Side-chain preferences of a minibinder against a cyanobacterial SH3b domain

The surface covered by the binder was a patch of short strands and flanking loops on an SH3b domain-containing protein from Cyanophyceae. It offered a mixture of polar groups, positively charged arginines, and aliphatic and aromatic side chains. A 66-residue minibinder was modelled against it, meeting the target with its first two helices and the loop between them. Binding was never measured, and every structure and outcome described here came from a model that predicts protein structures.

Target sequence: MKIPLAALNLTMVLLSQLPIPIPDSQGNYYSNEAPVKGQASPRLMAGSLWKVVTTTLNCRQTPNINSPIIQQFKQGDILQAKVYRGGSDEVLINAKDSQQLPWMPVRRYPENNPCYVRANQRYIQPMSP

Starting binder sequence: QSRRERHERRLAAQAAAFKERHAKVFFTLNEDKERRFNRLASRLAKAGVSPEEFERALERMLKKLQ

Computed backbone of the complex, before any changes:
Amino acid sequence: MKIPLAALNLTMVLLSQLPIPIPDSQGNYYSNEAPVKGQASPRLMAGSLWKVVTTTLNCRQTPNINSPIIQQFKQGDILQAKVYRGGSDEVLINAKDSQQLPWMPVRRYPENNPCYVRANQRYIQPMSP
Amino acid sequence: QSRRERHERRLAAQAAAFKERHAKVFFTLNEDKERRFNRLASRLAKAGVSPEEFERALERMLKKLQ
């Protein structure tokens, strides 16, 4: 192996610290842009759990501001995001609205009542591993 | 369809566009307050107010609800 011991150690550290989902410059989390990583539930892959960071957050029936509210979340609520698993990675399958802004299909973990929230760092953030 | 019905539909579309322009407010607005907004919009659309008066009324209501 031509890799020195110090370089190998750095490589192992970098691999063990796979990136948390990073929003774009406007704070949005789009689908198919990066592997999702975050704190997983006992039964879910990393990156499937998100935390509500605003005082309240409306969750709607479809990914549209004019769609009916299914439920309202509160700050600190833990949401399970629906993700696509391709090989070893999970990828967000967020929908886009008419303004091309992303909405995330979620449910309040461990409830079974799916709905859509605006997928922006202002409202939700991935839970750290 | 009648002229009144077309006007009502145009105002309903205006209310939907209003929500899109003010989406940041509606992402977090209390559900009861959103219902009050929707009821006002529906009543004014049925009353056939002008688009300009409709817009102003929606703005005043949203300010009141925040």

Each variant was made from the best design so far, called the template, and was compared with it. The starting binder was the first template.

The first variant, T28V, scored below the template. Binder Thr28, at the end of helix 1, had made a backbone hydrogen bond with target Thr56 and rested against Thr56 and Tyr123. Valine has nearly the shape of threonine but lacks its hydroxyl, and the model could not place this variant with confidence, which suggested that the hydroxyl mattered.

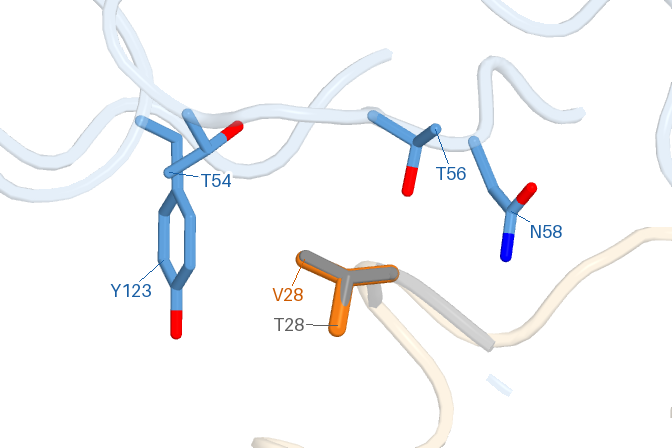
T28V near target Thr54, Thr56, Asn58 and Tyr123, with the old side chain in gray, the new one in orange and target residues in blue. In every panel, a dashed line is a polar contact in that particular model; the text follows the consensus of the predictions, so the two can differ.

T28N also scored below the template, and gave no reliable complex. Asparagine is polar but lacks threonine's branch next to the backbone. Taken with the valine result, this implied that the site beside target Thr56 and Tyr123 suited threonine's particular combination of shape and polarity.

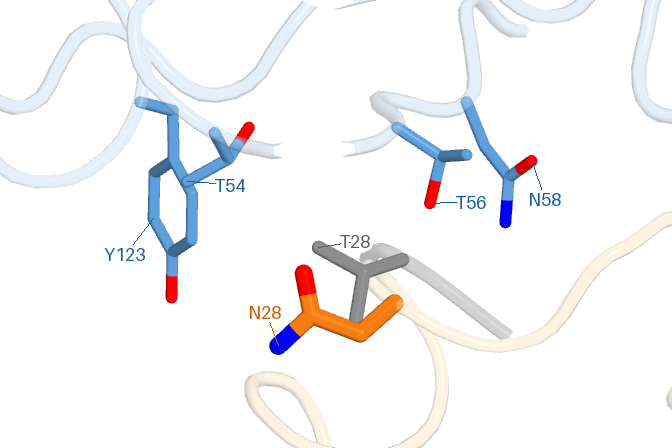
T28N overlaid on the template's pose, with target Thr56, Asn58 and Tyr123.

E34R, in helix 2, made the design less likely to bind, by the model. Binder Glu34 had formed a salt bridge with target Arg60. The mutation would set two positive charges face to face, a plausible reason why no dependable binding mode emerged.

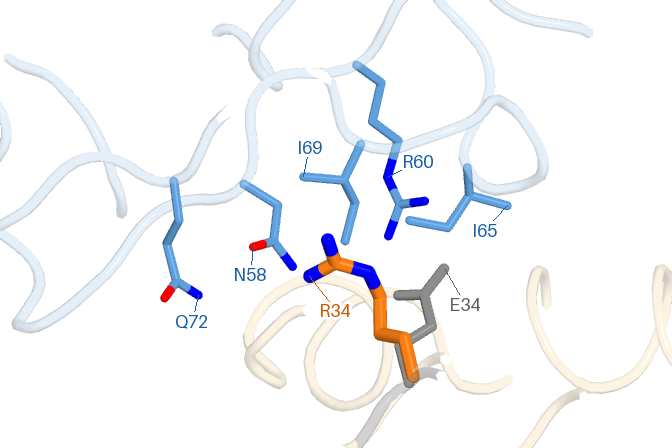
E34R overlaid on the template's pose, with target Asn58, Arg60 and Ile69.

With E34D, the design again scored below the template. Aspartate kept the negative charge, yet the binder's placement was uncertain. Being one methylene shorter than glutamate, it may have been unable to reach target Arg60.

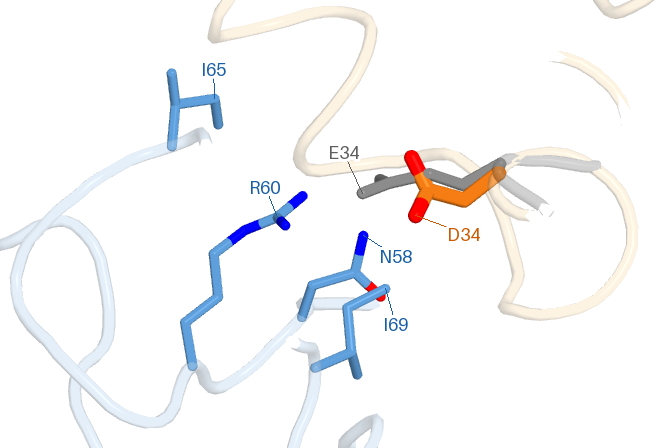
E34D overlaid on the template's pose, with target Arg60, Ile65 and Ile69.

The model judged E20P less likely to bind. Binder Glu20, in helix 1, had only grazed target Ile65, Asn66, Ser98 and Gln99, so there was little direct contact to lose. Proline cannot donate a helical backbone hydrogen bond, and distortion of the helix may have contributed to the lack of a well-defined complex.

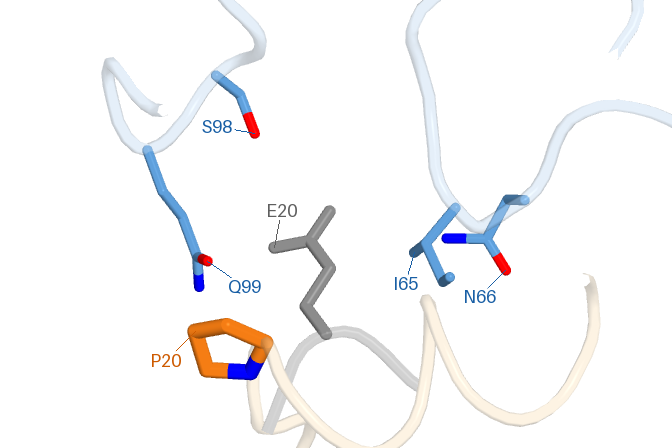
E20P overlaid on the template's pose, with target Ile65, Asn66, Ser98 and Gln99.

A variant combining F26N and E31W scored below the template. Binder Phe26 had lain against target Ile65, with backbone hydrogen bonds to Asn58 and Arg60, while binder Glu31 had touched target Ile69. One mutation removed an aromatic ring from helix 1 and the other added a bulky one to helix 2. Either could have accounted for the uncertain docking.

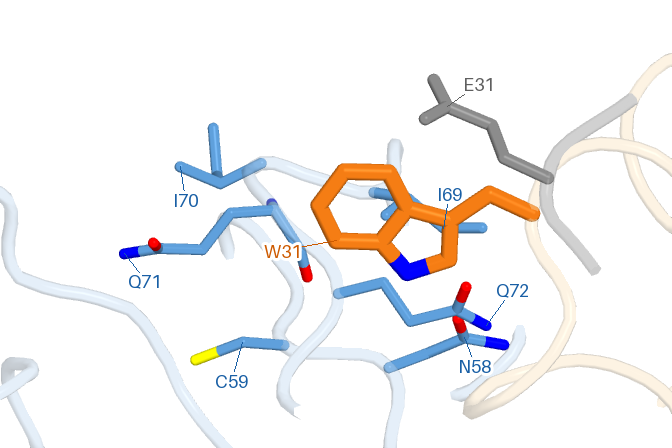
E31W overlaid on the template's pose, with target Asn58, Ile69 and Gln72.

E31Y alone was less likely to bind, by the model. An aromatic ring might in principle have covered target Ile69 better than glutamate did, but no convincing arrangement was found. There was perhaps too little room for it.

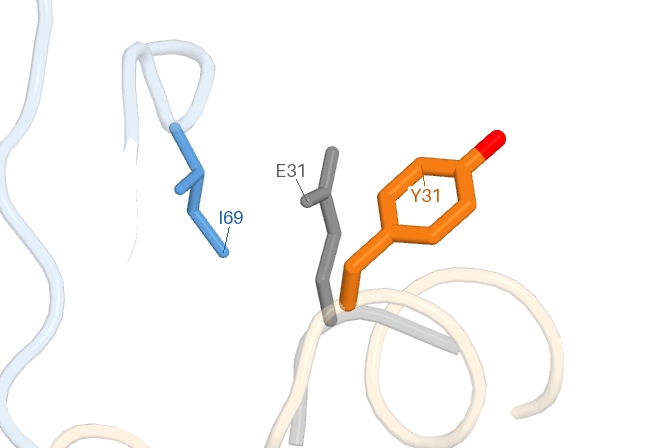
E31Y overlaid on the template's pose, with target Ile69.

E20Q scored below the template, and its position on the target was unresolved. Glutamine is about the size of glutamate and is comfortable in a helix, so the main change was the loss of charge. The faint contacts of binder Glu20 did not explain the result, but helix distortion was evidently not the only concern at this position.

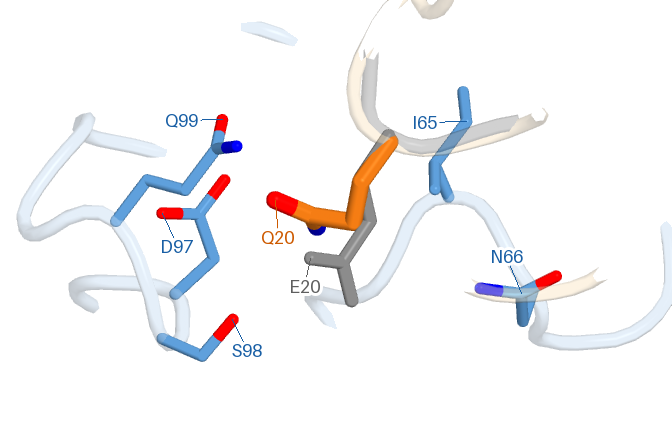
E20Q overlaid on the template's pose, with target Ile65, Asn66, Ser98 and Gln99.

E31A scored above the template. Whereas binder Glu31 had leaned on target Ile69, Ala31 sat against target Gln72 and made a backbone hydrogen bond with it. A small, helix-favoring side chain probably let the start of helix 2 settle closer to the target, in keeping with the tyrosine result. This variant became the template.

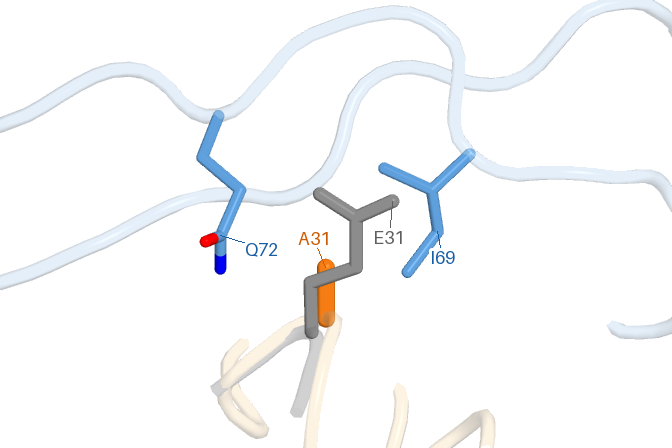
E31A with target Ile69 and Gln72.

E34D, repeated on the new template, scored far below it. Binder Glu34 now lay along target Ile69 as well as pairing with Arg60, whereas the aspartate variant could not be placed reliably. In both backgrounds, then, a negative charge seemed insufficient without glutamate's length.

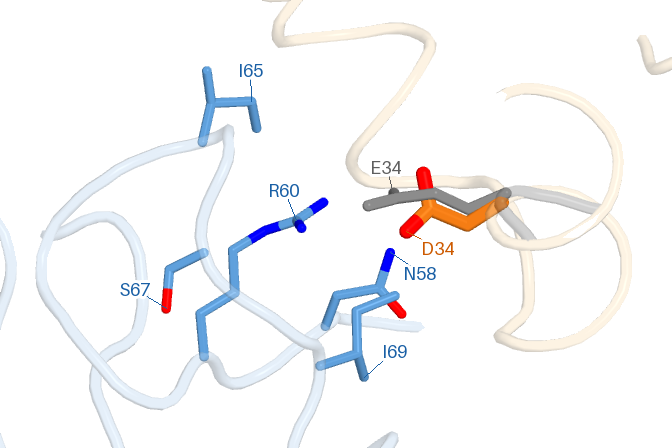
E34D overlaid on the template's pose, with target Arg60, Ser67 and Ile69.

Together, T28S and A31Q left the design much less likely to bind, by the model. Serine kept the hydroxyl of binder Thr28 but offered less surface to target Thr56 and Tyr123, while glutamine returned a long side chain to the spot beside target Gln72. The predicted complex was unreliable, and the two effects could not be separated.

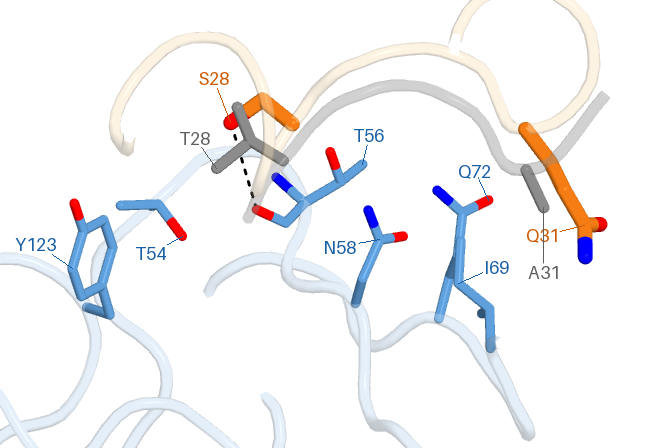
T28S and A31Q with target Thr56, Ile69, Gln72 and Tyr123.

The pair K24S and E34R scored far below the template, with no clear binding mode. K24S removed a positive charge close to target Arg122, while E34R replaced the salt bridge to target Arg60 with a likely repulsion. The earlier result for E34R made it the stronger suspect, although K24S was not tested alone.

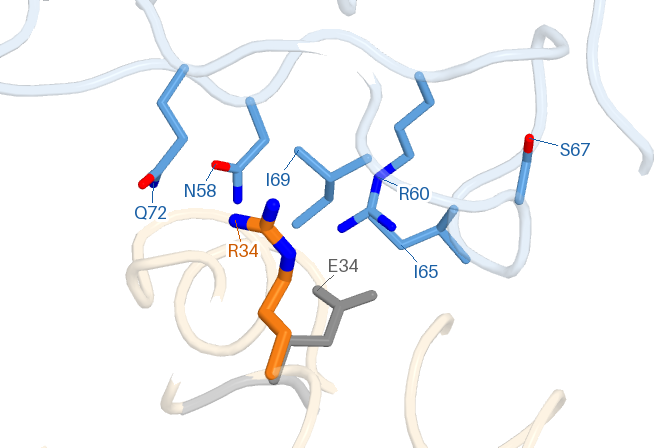
E34R overlaid on the template's pose, with target Arg60, Ile69 and Gln72.

K19H with A23M was far less likely to bind, according to the model. On successive turns of helix 1, binder Lys19 had rested on target Asn66 and binder Ala23 on target Ile65. Histidine may have fitted less well than flexible lysine, or methionine may have crowded Ile65, but the prediction was too uncertain to tell.

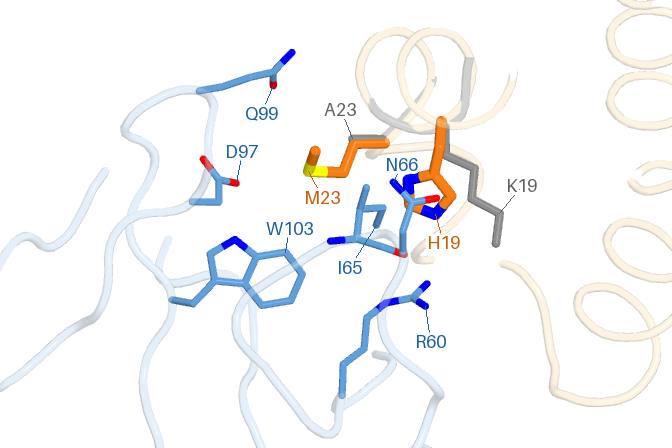
K19H and A23M overlaid on the template's pose, with target Ile65, Asn66 and Trp103.

F27D scored far above the template. Binder Phe27 had contacted target Ile65, Trp103, Arg118 and Tyr123, with a hydrogen bond between its backbone and that of target Asn58. Asp27 kept that bond and stayed against Arg118 and Tyr123, giving up Ile65 and Trp103 but gaining a hydrogen bond to Tyr123. The new bond, and a negative charge near the positive Arg118, probably outweighed the lost hydrophobic contact. A well-surrounded aromatic ring was thus not necessarily the best occupant of its site. F27D was carried forward alongside E31A.

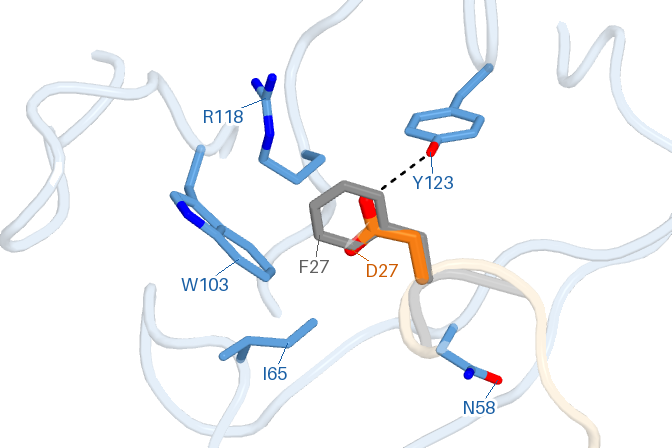
F27D with target Asn58, Ile65, Trp103, Arg118 and Tyr123.

Adding A16Q and N30P made the design more likely to bind, by the model. Binder Gln16 retained the backbone hydrogen bond that alanine had made to target Asn66, and also packed against that residue. Binder position 30, in the loop, only brushed target Gln72 as either asparagine or proline, though proline may have stiffened the turn between the helices. Neither mutation could be credited alone, and both entered the template.

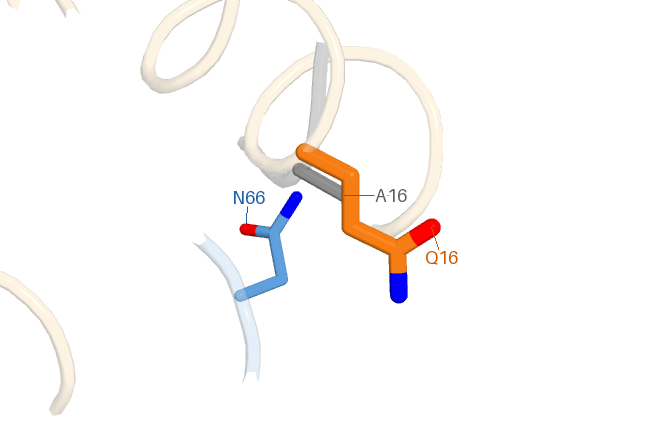
A16Q with target Asn66.

E34N scored far below this template. Binder Asn34 still touched target Ile69, and binder Ala31 picked up contact with target Gln72, which the template had by then lost, but the salt bridge to target Arg60 was gone. Along with the arginine and aspartate variants, this pointed to a need for both charge and reach at position 34.

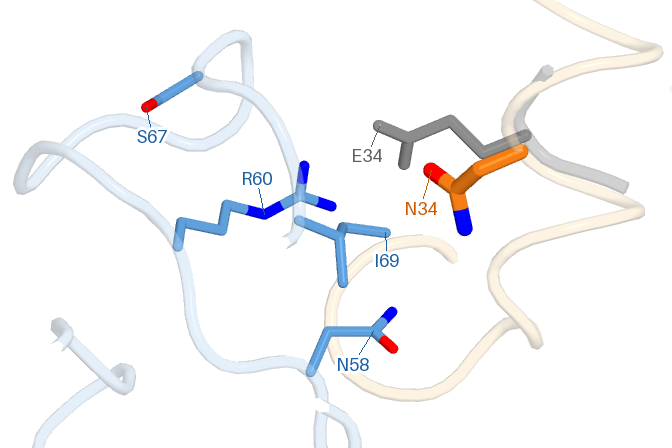
E34N with target Asn58, Arg60, Ser67 and Ile69.

K24D scored about level with the template and was not retained. Binder Lys24 had lain against target Arg122 despite their like charges. Asp24 removed the repulsion but scarcely reached Arg122 or Tyr123 and formed no salt bridge, so the electrostatic gain may have been offset by lost packing.

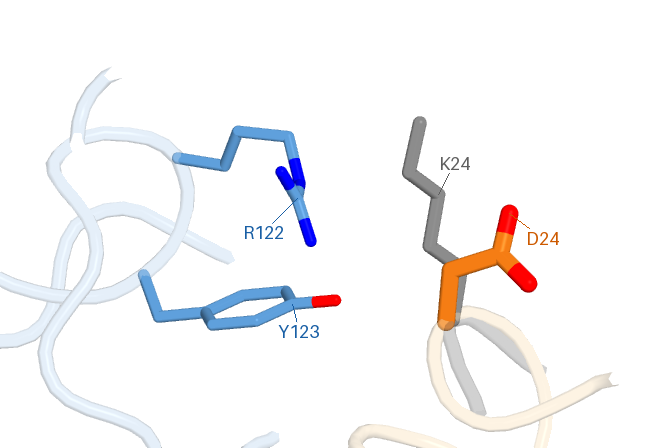
K24D with target Arg122 and Tyr123.

F26N on its own was much less likely to bind, by the model, and yielded no trustworthy complex. Asparagine could in principle have kept the backbone hydrogen bonds to target Asn58 and Arg60, but could not cover target Ile65 as phenylalanine had. The ring probably helped to hold this part of the binder in place.

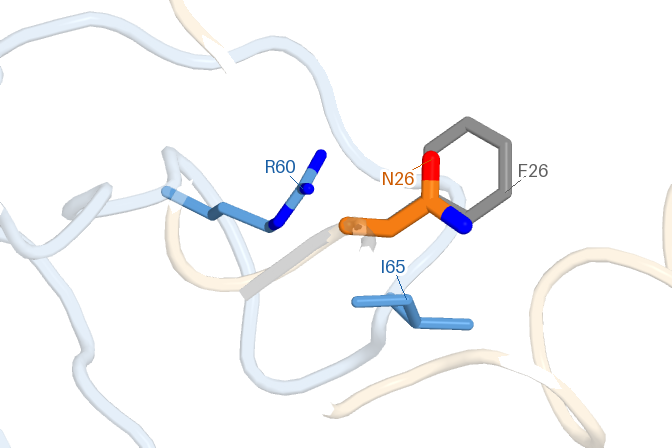
F26N with target Arg60 and Ile65.

The best design overall carried A16Q, F27D, N30P and E31A. It scored far above the starting binder, and its interface was predicted with confidence.

Final binder sequence: QSRRERHERRLAAQAQAFKERHAKVFDTLPADKERRFNRLASRLAKAGVSPEEFERALERMLKKLQ

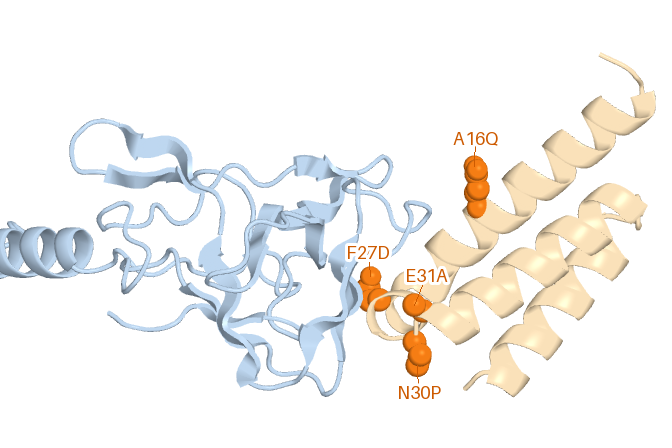
The final complex, with the target in pale blue, the binder in pale orange and side chains that differ from the start as orange spheres.

The predictions favored an interface centered on binder residues 26 to 29, which made backbone hydrogen bonds with target Thr56, Asn58 and Arg60. Within this stretch they preferred a hydrophobic Phe26 against target Ile65, a small acidic Asp27 beside target Arg118 and Tyr123, and a branched, hydroxyl-bearing Thr28 on target Thr56 and Tyr123. In helix 2 they favored Glu34, with the charge and length to pair with target Arg60, and a small Ala31, both resting on target Ile69 in the final complex. Binder Gln16, Lys19, Glu20 and Ala23 extended the interface over the target's loops, with Gln16 and the loop residue Pro30 supported only as a pair. Binder position 24 tolerated either charge. The changes to avoid, by the model, were shortening, neutralizing or reversing the charge of Glu34, placing a bulky ring at 31, exchanging Phe26 for a small polar residue, putting valine or asparagine at 28, and putting proline or glutamine at 20.